User: The target is a protein-tyrosine-phosphatase from Pseudoxanthomonas, with this sequence: MKILIVCVGNICRSPMAEAVLRRRLPDGFAISSAGLAARIGDGVHPVAAEVLREQGYAADDHQARQFERAMIDDAELVLTMEQRHSRALMALAPTLRGRLHLLGRWDGQREIRDPCGRPKASFEEAFEQIERAAQLWCARIA

The starting minibinder has 69 residues: MSELVREILSRVEAFAERVAREGDIDEDTRNAAEYAARLAKEARTEELTSEELVRKLEKVKIASLVIQR

This is the structural model for those sequences.
Amino acid sequence: MKILIVCVGNICRSPMAEAVLRRRLPDGFAISSAGLAARIGDGVHPVAAEVLREQGYAADDHQARQFERAMIDDAELVLTMEQRHSRALMALAPTLRGRLHLLGRWDGQREIRDPCGRPKASFEEAFEQIERAAQLWCARIA
Amino acid sequence: MSELVREILSRVEAFAERVAREGDIDEDTRNAAEYAARLAKEARTEELTSEELVRKLEKVKIASLVIQR
């Protein structure tokens, strides 16, 4: 199953979600991420990388990339952080209907706020929300 | 490129620049605004193939929707 995870910069939330889902899902899953306005070529944000490492995840191979329409042609599931991200994607490609969901869909439609530029505690909170959301997705699609 | 599209891009550029300068916005919104402003300016001012222009307009549209709430 091919899963595309989308946030804005592709340096904080979506790399964390990518790492968590990649660990929790079996080998038959292909996990990737992109940004709606990506910091192209940047690695994971230093504070996000620190949080990932503290939780036992590797963070060192990521390069932020810009979302392109062609990326959704191959994705069976597209996961976003906030409703405004979902609305932007639906406006671009209405064929996403039924394949596009919040990562937090099963956690009461929780939106996961941008921790970039905020204290480390905000990154820790985002990671906890991502981990919980990923567990709930894995219970449904694994 | 039509004069209407050029005018729309100019308005998007100006709006995105104002958003990028706001002091009370998250980094995602600031990044999207800076990106939208840069791409709108490029789409308006550069000589692009039709295919290049369409791809750039799609990116401008996405970024603009992110900053509008």
């Amino acid at each position: 199953m091919k899963i595309l995870i989308v946030c804005v910069g592709n340096i904080c939330r979506s790399p964390m979600a990518e790492a968590v889902l990649r660990r929790r899902l079996p080998d038959g899953f292909a996990i990737s991420s992109a940004g709606l306005a990506a910091r192209i070529g940047d690695g994971v944000h230093p504070v996000a990388a620190e949080v990932l490492r503290e939780q036992g995840y590797a963070a060192d191979d990521h390069q932020a990339r810009q979302f392109e329409r062609a990326m959704i042609d191959d994705a069976e599931l597209v996961l976003t952080m906030e409703q405004r991200h979902s609305r932007a994607l639906m406006a671009l490609a209405p064929t996403l209907r039924g394949r596009l969901h919040l990562l937090g869909r099963w956690d009461g439609q929780r939106e996961i706020r941008d921790p970039c530029g905020r204290p480390k505690a905000s990154f820790e909170e985002a990671f906890e929300q991502i981990e919980r959301a990923a567990q709930l997705w894995c219970a449904r699609i694994a | 490129m039509s004069e209407l599209v050029r005018e729309i891009l100019s308005r998007v550029e100006a709006f995105a620049e104002r958003v990028a300068r706001e002091g009370d916005i998250d980094e995602d919104t600031r990044n999207a605004a800076e990106y939208a402003a840069r791409l709108a300016k490029e789409a308006r001012t550069e000589e692009l193939t039709s295919e290049e222009l369409v791809r750039k307009l799609e990116k401008v549209k996405i970024a603009s929707l992110v900053i509008q709430r």

Where does it sit?

Expert: Its second and third helices lie across target loops carrying Val8, Leu36 to Arg39, Gln66 to Glu68, Glu82, Asp114 and Cys116. They also meet helical target residues, including Arg13, Arg69, Arg84, Ala88, Ala91 and Leu92. All structures and outcomes here are computed, with no experimental check. Each candidate makes its swaps in the binder, starting from the best design so far, and is compared with that design.

User: What does Leu65 to Arg do, in helix 3?

Expert: Predicted binding is essentially unchanged. Leucine rests against target Ala88, and arginine's long stem keeps that contact while reaching target Ala91. The extra reach brings no clear benefit, so Leu65 stays.

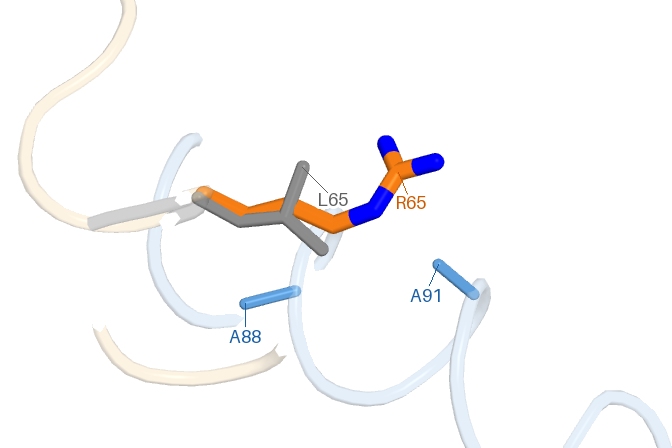
Leu65 to Arg beside target Ala88 and Ala91, with the old side chain gray, the new one orange and target residues blue. Dashes in these pictures mark polar contacts in a single prediction; the text follows the consensus of the predictions, so the two can differ.

User: And Asn31 to Arg, in helix 2?

Expert: Computed binding goes up, making this the best design so far. Asparagine hydrogen-bonds to the backbone of target Ala37. Arginine bonds to the backbone of both target Ala37 and Ala38, and lies against target Ala37 and Arg39. This fuller grip on the loop probably outweighs the nearby like charge and some lost packing by binder Lys59 and Val66.

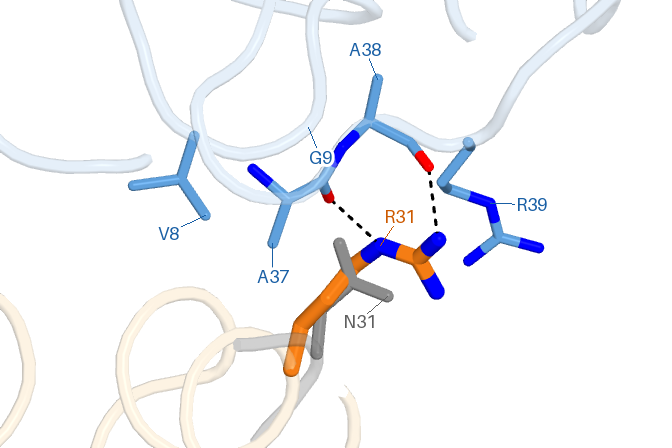
Asn31 to Arg beside target Ala37, Ala38 and Arg39.

User: What about Ala32 to Gly, Ile62 to Pro and Arg69 to Lys together?

Expert: Predicted binding is greatly reduced, and no reliable placement emerges. Binder Ala32 only grazes target Ala37, as the binder's loop residue Arg69 does target Arg87, but Ile62 nestles against target Leu36, Phe67 and Leu92. Proline there may disrupt helix 3, and glycine may loosen helix 2, though their effects cannot be separated.

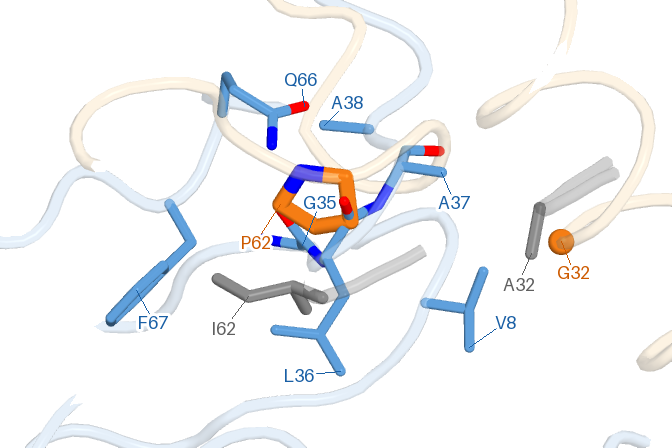
Ile62 to Pro and Ala32 to Gly, overlaid on the earlier design's pose near target Leu36, Ala37 and Phe67.

User: How does Tyr35 to Phe fare, in helix 2?

Expert: It improves predicted binding and is carried forward. The ring still lies against target Ala37 and Gln66, but loses its hydrogen bond to the glutamine, while binder Lys59 regains contact with that same residue. The hydroxyl seems dispensable, perhaps because its bond barely repays the cost of shedding water.

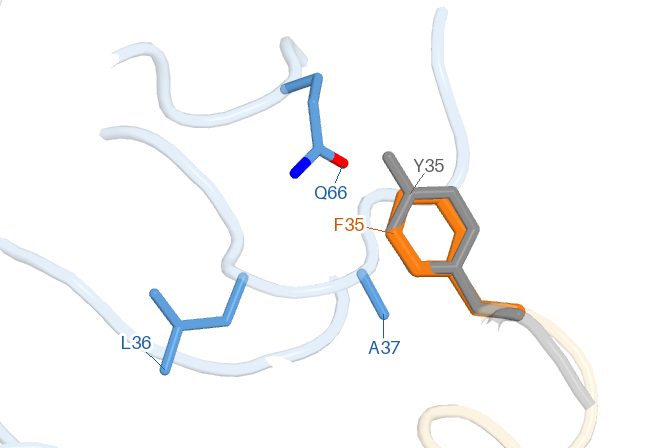
Tyr35 to Phe beside target Leu36, Ala37 and Gln66.

User: Suppose Asp28 to Glu is paired with Lys61 to Pro?

Expert: Computed binding goes down sharply, leaving the binder's position uncertain. Asp28, in helix 2, forms salt bridges with target Arg13 and Arg84, close to the acidic target Glu82 and Asp114. Binder Lys61 hydrogen-bonds to the backbone of target Ala91. Glutamate may be too long for its crowded spot, while proline cannot make lysine's bond and may kink helix 3. Either could be responsible.

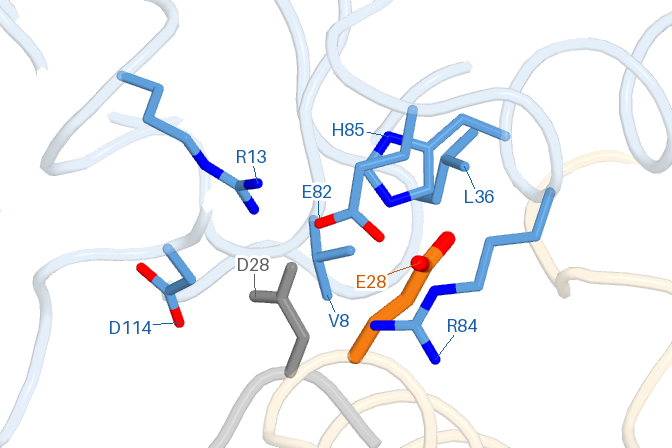
Asp28 to Glu, overlaid on the earlier design's pose among target Arg13, Glu82, Arg84 and Asp114.

User: What happens with Thr29 to Asp, in helix 2?

Expert: Predicted binding is reduced, so threonine stays. Its hydrogen bond to target Arg84 becomes a salt bridge, but binder Val66 shifts from that arginine to target His85, and binder Asp26 now sits near target Glu82 and Asp114. Another negative charge beside this acidic patch may cost more than the bridge returns.

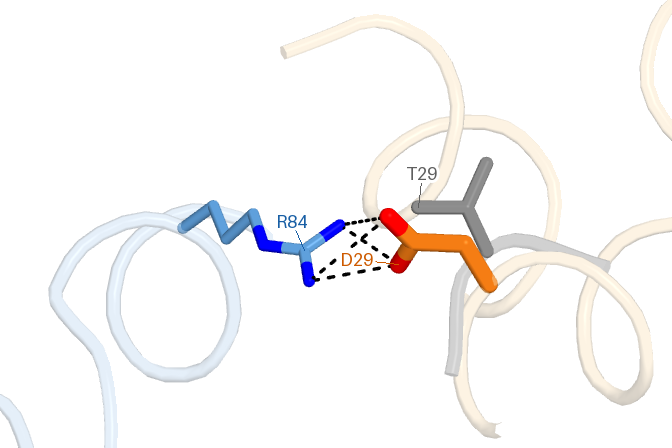
Thr29 to Asp beside target Arg84.

User: And Arg31 to Ile, Phe35 to Ile and Lys59 to Ala?

Expert: Together they reduce predicted binding substantially. Binder Ile31 cannot make arginine's bonds to the target loop backbone, and Ile35 keeps target Ala37 but loses Gln66. Binder Ala59, in helix 3, gives up lysine's salt bridge to target Glu68. The lost polar contacts are a plausible cause, with no single swap isolated.

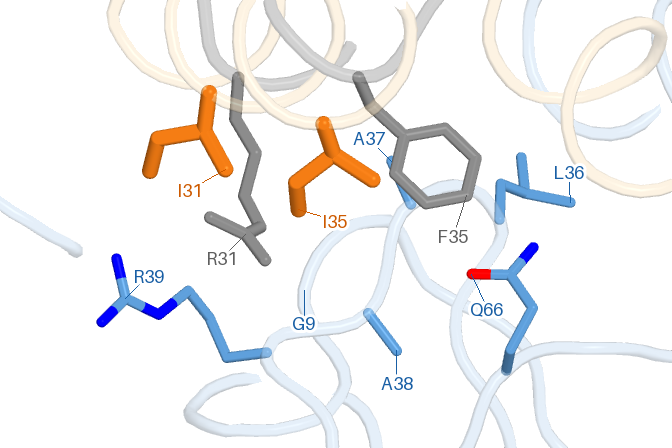
Arg31 to Ile and Phe35 to Ile beside target Ala37, Ala38, Arg39 and Gln66.

User: What comes of Thr29 to Asp, Lys59 to Pro and Ile62 to Arg?

Expert: Computed binding goes far down, with no dependable pose. Asp29 is already unfavorable alone. Pro59 removes the charge that pairs with target Glu68 and may distort helix 3, while Arg62 puts a charge where isoleucine meets the greasy target Leu36, Phe67 and Leu92. All could contribute.

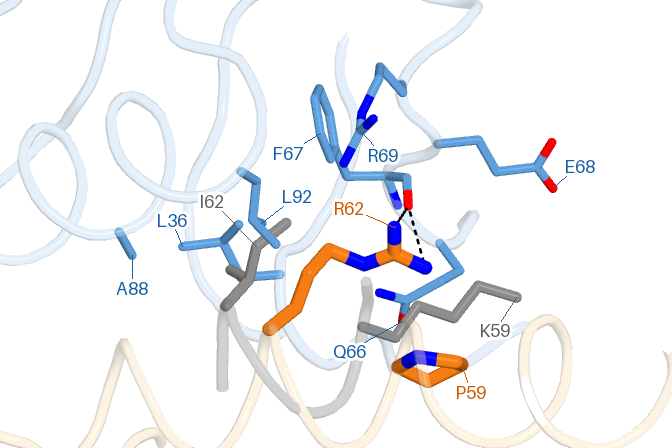
Ile62 to Arg and Lys59 to Pro near target Leu36, Phe67, Glu68 and Leu92.

User: How about Phe35 to Leu, Arg55 to Tyr and Ile62 to Leu?

Expert: Predicted binding is much reduced. Binder Leu35 loses target Gln66. In helix 3, Tyr55 hydrogen-bonds to target Glu68, which arginine only brushes, and Leu62 keeps isoleucine's partners while adding target Ala88. Binder Val66 trades target Arg84 for Leu36. These contacts do not explain so large a drop.

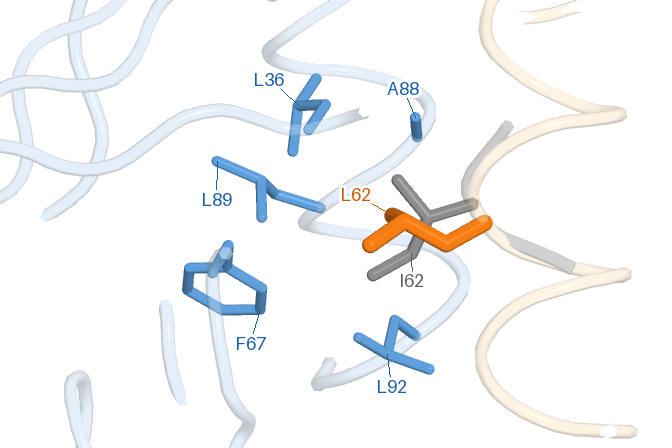
Ile62 to Leu among target Leu36, Phe67, Ala88 and Leu92.

User: What does Leu65 to Tyr do?

Expert: It leaves predicted binding about the same, and leucine is retained. The ring spreads beyond target Ala88 to Arg87 and Ala91. As with arginine here, covering more surface earns little, which suggests a tolerant position.

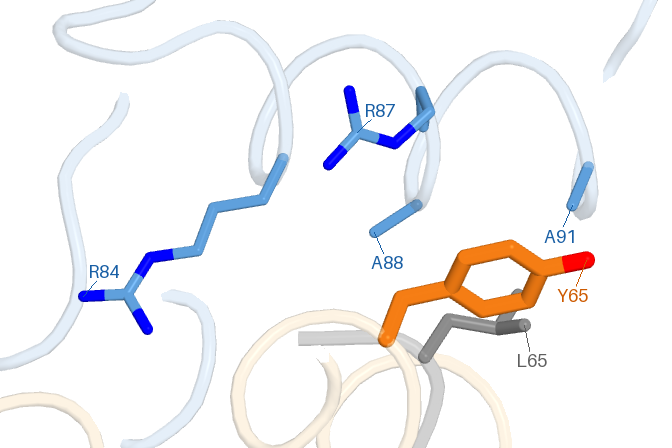
Leu65 to Tyr beside target Arg87, Ala88 and Ala91.

User: And Glu27 to Leu with Arg55 to Ile?

Expert: Computed binding goes down steeply. Leu27, in helix 2, touches target Cys116 just as glutamate does, while Ile55 loses arginine's faint contact with target Glu68. Binder Ile62 slides from target Leu92 toward Ala88 and Leu89. Removing these charges may weaken longer-range attraction, but the contacts give no clear reason.

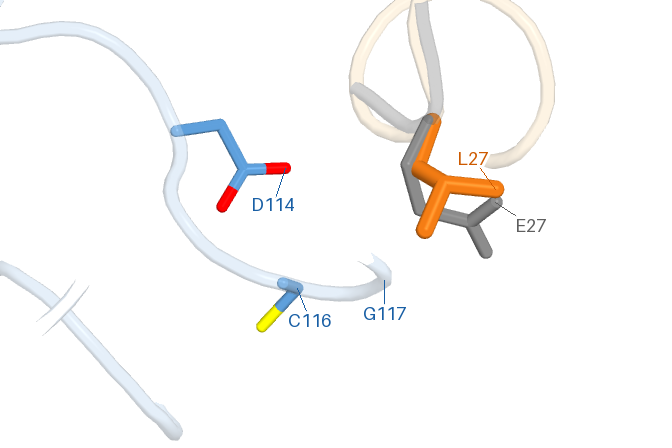
Glu27 to Leu near target Asp114, Cys116 and Gly117.

User: What about Asp28 to Phe?

Expert: Predicted binding is severely reduced, and the binder finds no convincing placement. Aspartate sits against target Val8 and Asp114, bridging to target Arg13 and Arg84. A bulky, nonpolar ring probably cannot fit among these mostly charged neighbors.

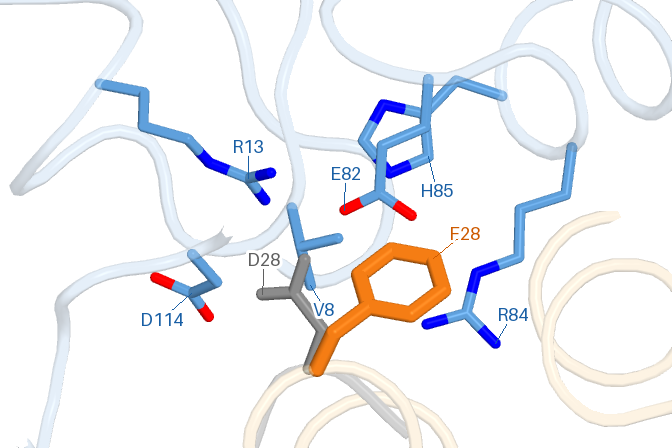
Asp28 to Phe among target Val8, Arg13, Arg84 and Asp114.

User: And Ala32 to Tyr?

Expert: This reduces predicted binding greatly, and the pose becomes unreliable. Alanine makes only glancing contact with target Ala37, but that need not mean spare room. Helix 2 may pass too close to the target here to admit a ring.

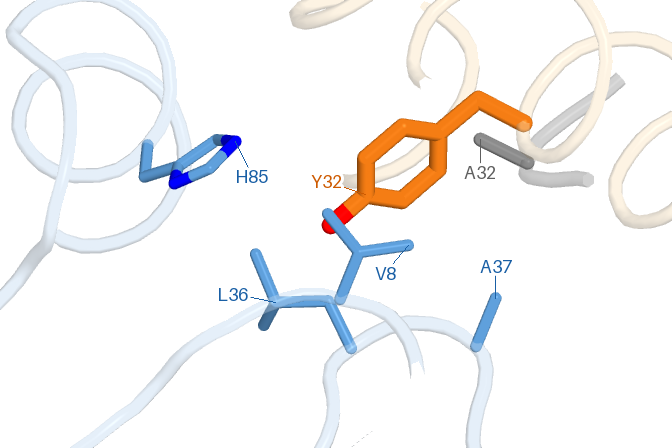
Ala32 to Tyr near target Val8, Leu36, Ala37 and His85.

User: What about Ala32 to Arg?

Expert: Computed binding goes far down, again without a trustworthy pose. A flexible, charged side chain replaces alanine as poorly as an aromatic one, which points to size as the shared problem.

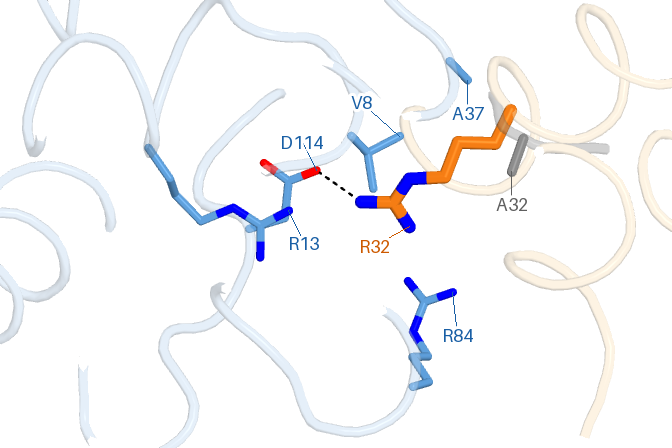
Ala32 to Arg near target Val8, Arg13, Ala37 and Asp114.

User: How do Arg31 to Tyr, Phe35 to Tyr and Lys59 to Met fare?

Expert: Predicted binding is reduced. Binder Tyr31 still lies against target Ala37 and Arg39 but loses the backbone bonds. Met59 keeps target Gln66 without the salt bridge to target Glu68. Tyr35 restores its hydrogen bond to target Gln66, yet reverses an earlier favorable swap. Packing alone seems not to replace the lost polar contacts, though the blame may be shared.

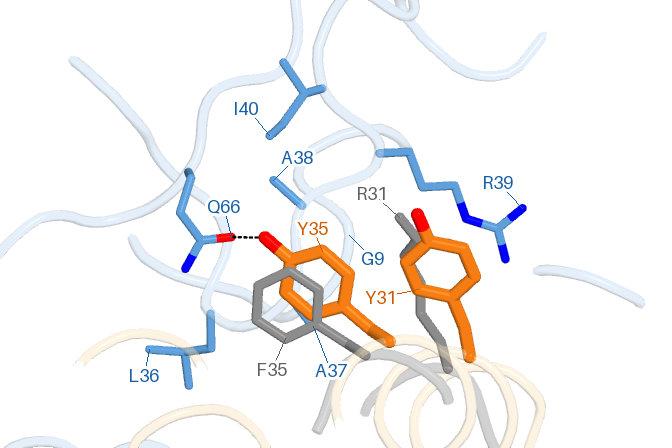
Arg31 to Tyr and Phe35 to Tyr beside target Ala37, Ala38, Arg39 and Gln66.

User: And Thr29 to Asp with Arg31 to Ala?

Expert: Computed binding goes down heavily. Asp29 again pairs with target Arg84, but Ala31 is too short to hold the target loop, and binder Lys61 lets go of target Ala91. The drop exceeds that from Asp29 alone, supporting a role for binder Arg31.

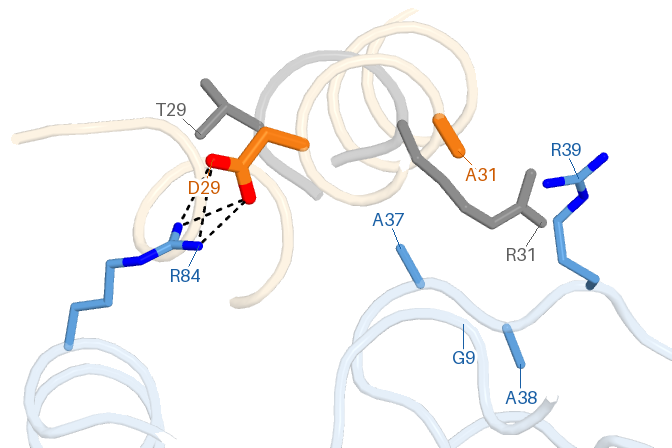
Arg31 to Ala and Thr29 to Asp near target Ala37, Ala38, Arg39 and Arg84.

User: What about Glu58 to Asp and Leu65 to Val, both in helix 3?

Expert: Predicted binding is improved, and both swaps enter the best design so far. Asp58 keeps glutamate's salt bridge to target Arg69 and its contact with target Leu92. Val65 touches target Arg87 as well as Ala88. Shorter side chains may seat the helix more snugly, but neither swap can be credited alone.

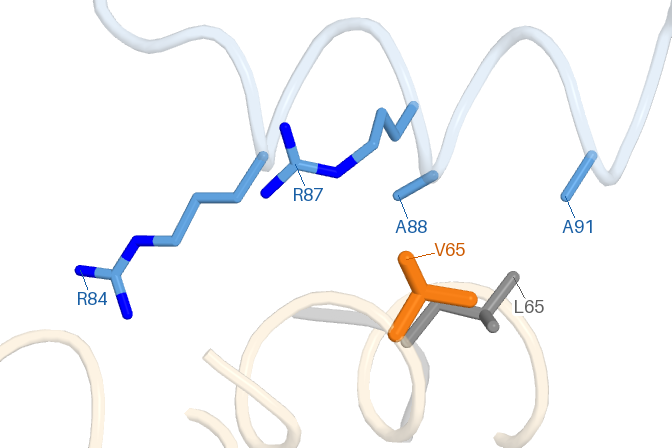
Leu65 to Val beside target Arg87 and Ala88.

User: And Asp28 to Ser, Phe35 to Val and Arg69 to Val?

Expert: Computed binding goes up, and the swaps are kept. Ser28 gives up the salt bridges to target Arg13 and Arg84, but hydrogen-bonds to target Asp114 and no longer carries a charge that repels it or target Glu82. Binder Val35 retains only target Ala37, and binder Val69 has no lasting target contact. Relief of repulsion is a plausible explanation, although serine is never tried alone.

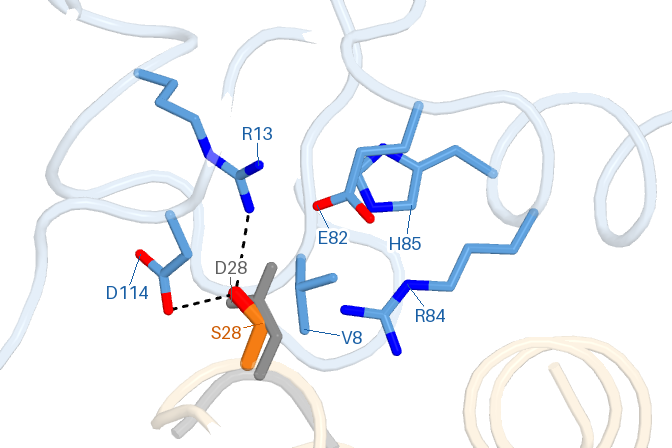
Asp28 to Ser among target Arg13, Glu82, Arg84 and Asp114.

User: Which design is best overall?

Expert: That last candidate, with a confidently modelled interface and greatly improved predicted binding over the start. It carries Ser28, Arg31, Val35, Asp58, Val65 and Val69: MSELVREILSRVEAFAERVAREGDIDESTRRAAEVAARLAKEARTEELTSEELVRKLDKVKIASVVIQV

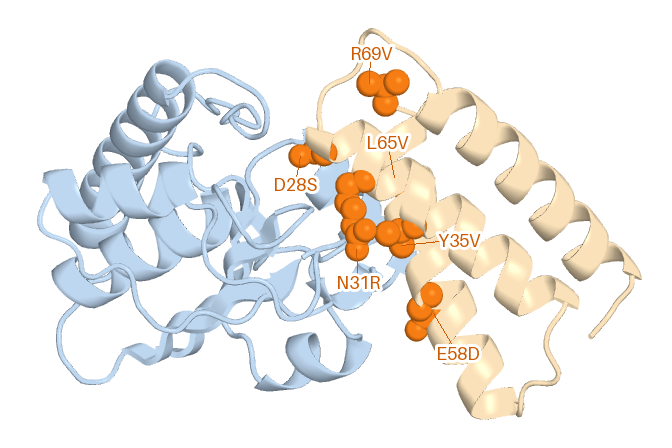
The final complex, with the target pale blue, the binder pale orange and side chains that differ from the start as orange spheres.

User: So what does this target want from a binder?

Expert: In binder helix 2, the predictions favor arginine at 31 to hold the backbone of target Ala37 and Ala38, a small alanine at 32, and threonine over aspartate at 29 beside target Arg84. Position 28 suits a small polar residue, with serine bonding to target Asp114 in the best design. At 35, phenylalanine beats tyrosine, but valine's presence in the best design suggests no ring is needed.

In binder helix 3, the favored design keeps Ile62 and Val66 against target Leu36 and nearby residues, with Lys61 bonding to the backbone of target Ala91. It pairs binder Asp58 with target Arg69, and binder Arg55 and Lys59 with target Glu68. These choices are less certain, since none is varied alone. Position 65 tolerates varied side chains, with no gain from bulk.

The predictions argue against large residues at binder positions 28 and 32, extra negative charge at 29 and, less directly, prolines within helix 3. They also caution against judging a swap by added contacts, since a new salt bridge can accompany reduced predicted binding and a lost hydrogen bond can accompany an improvement.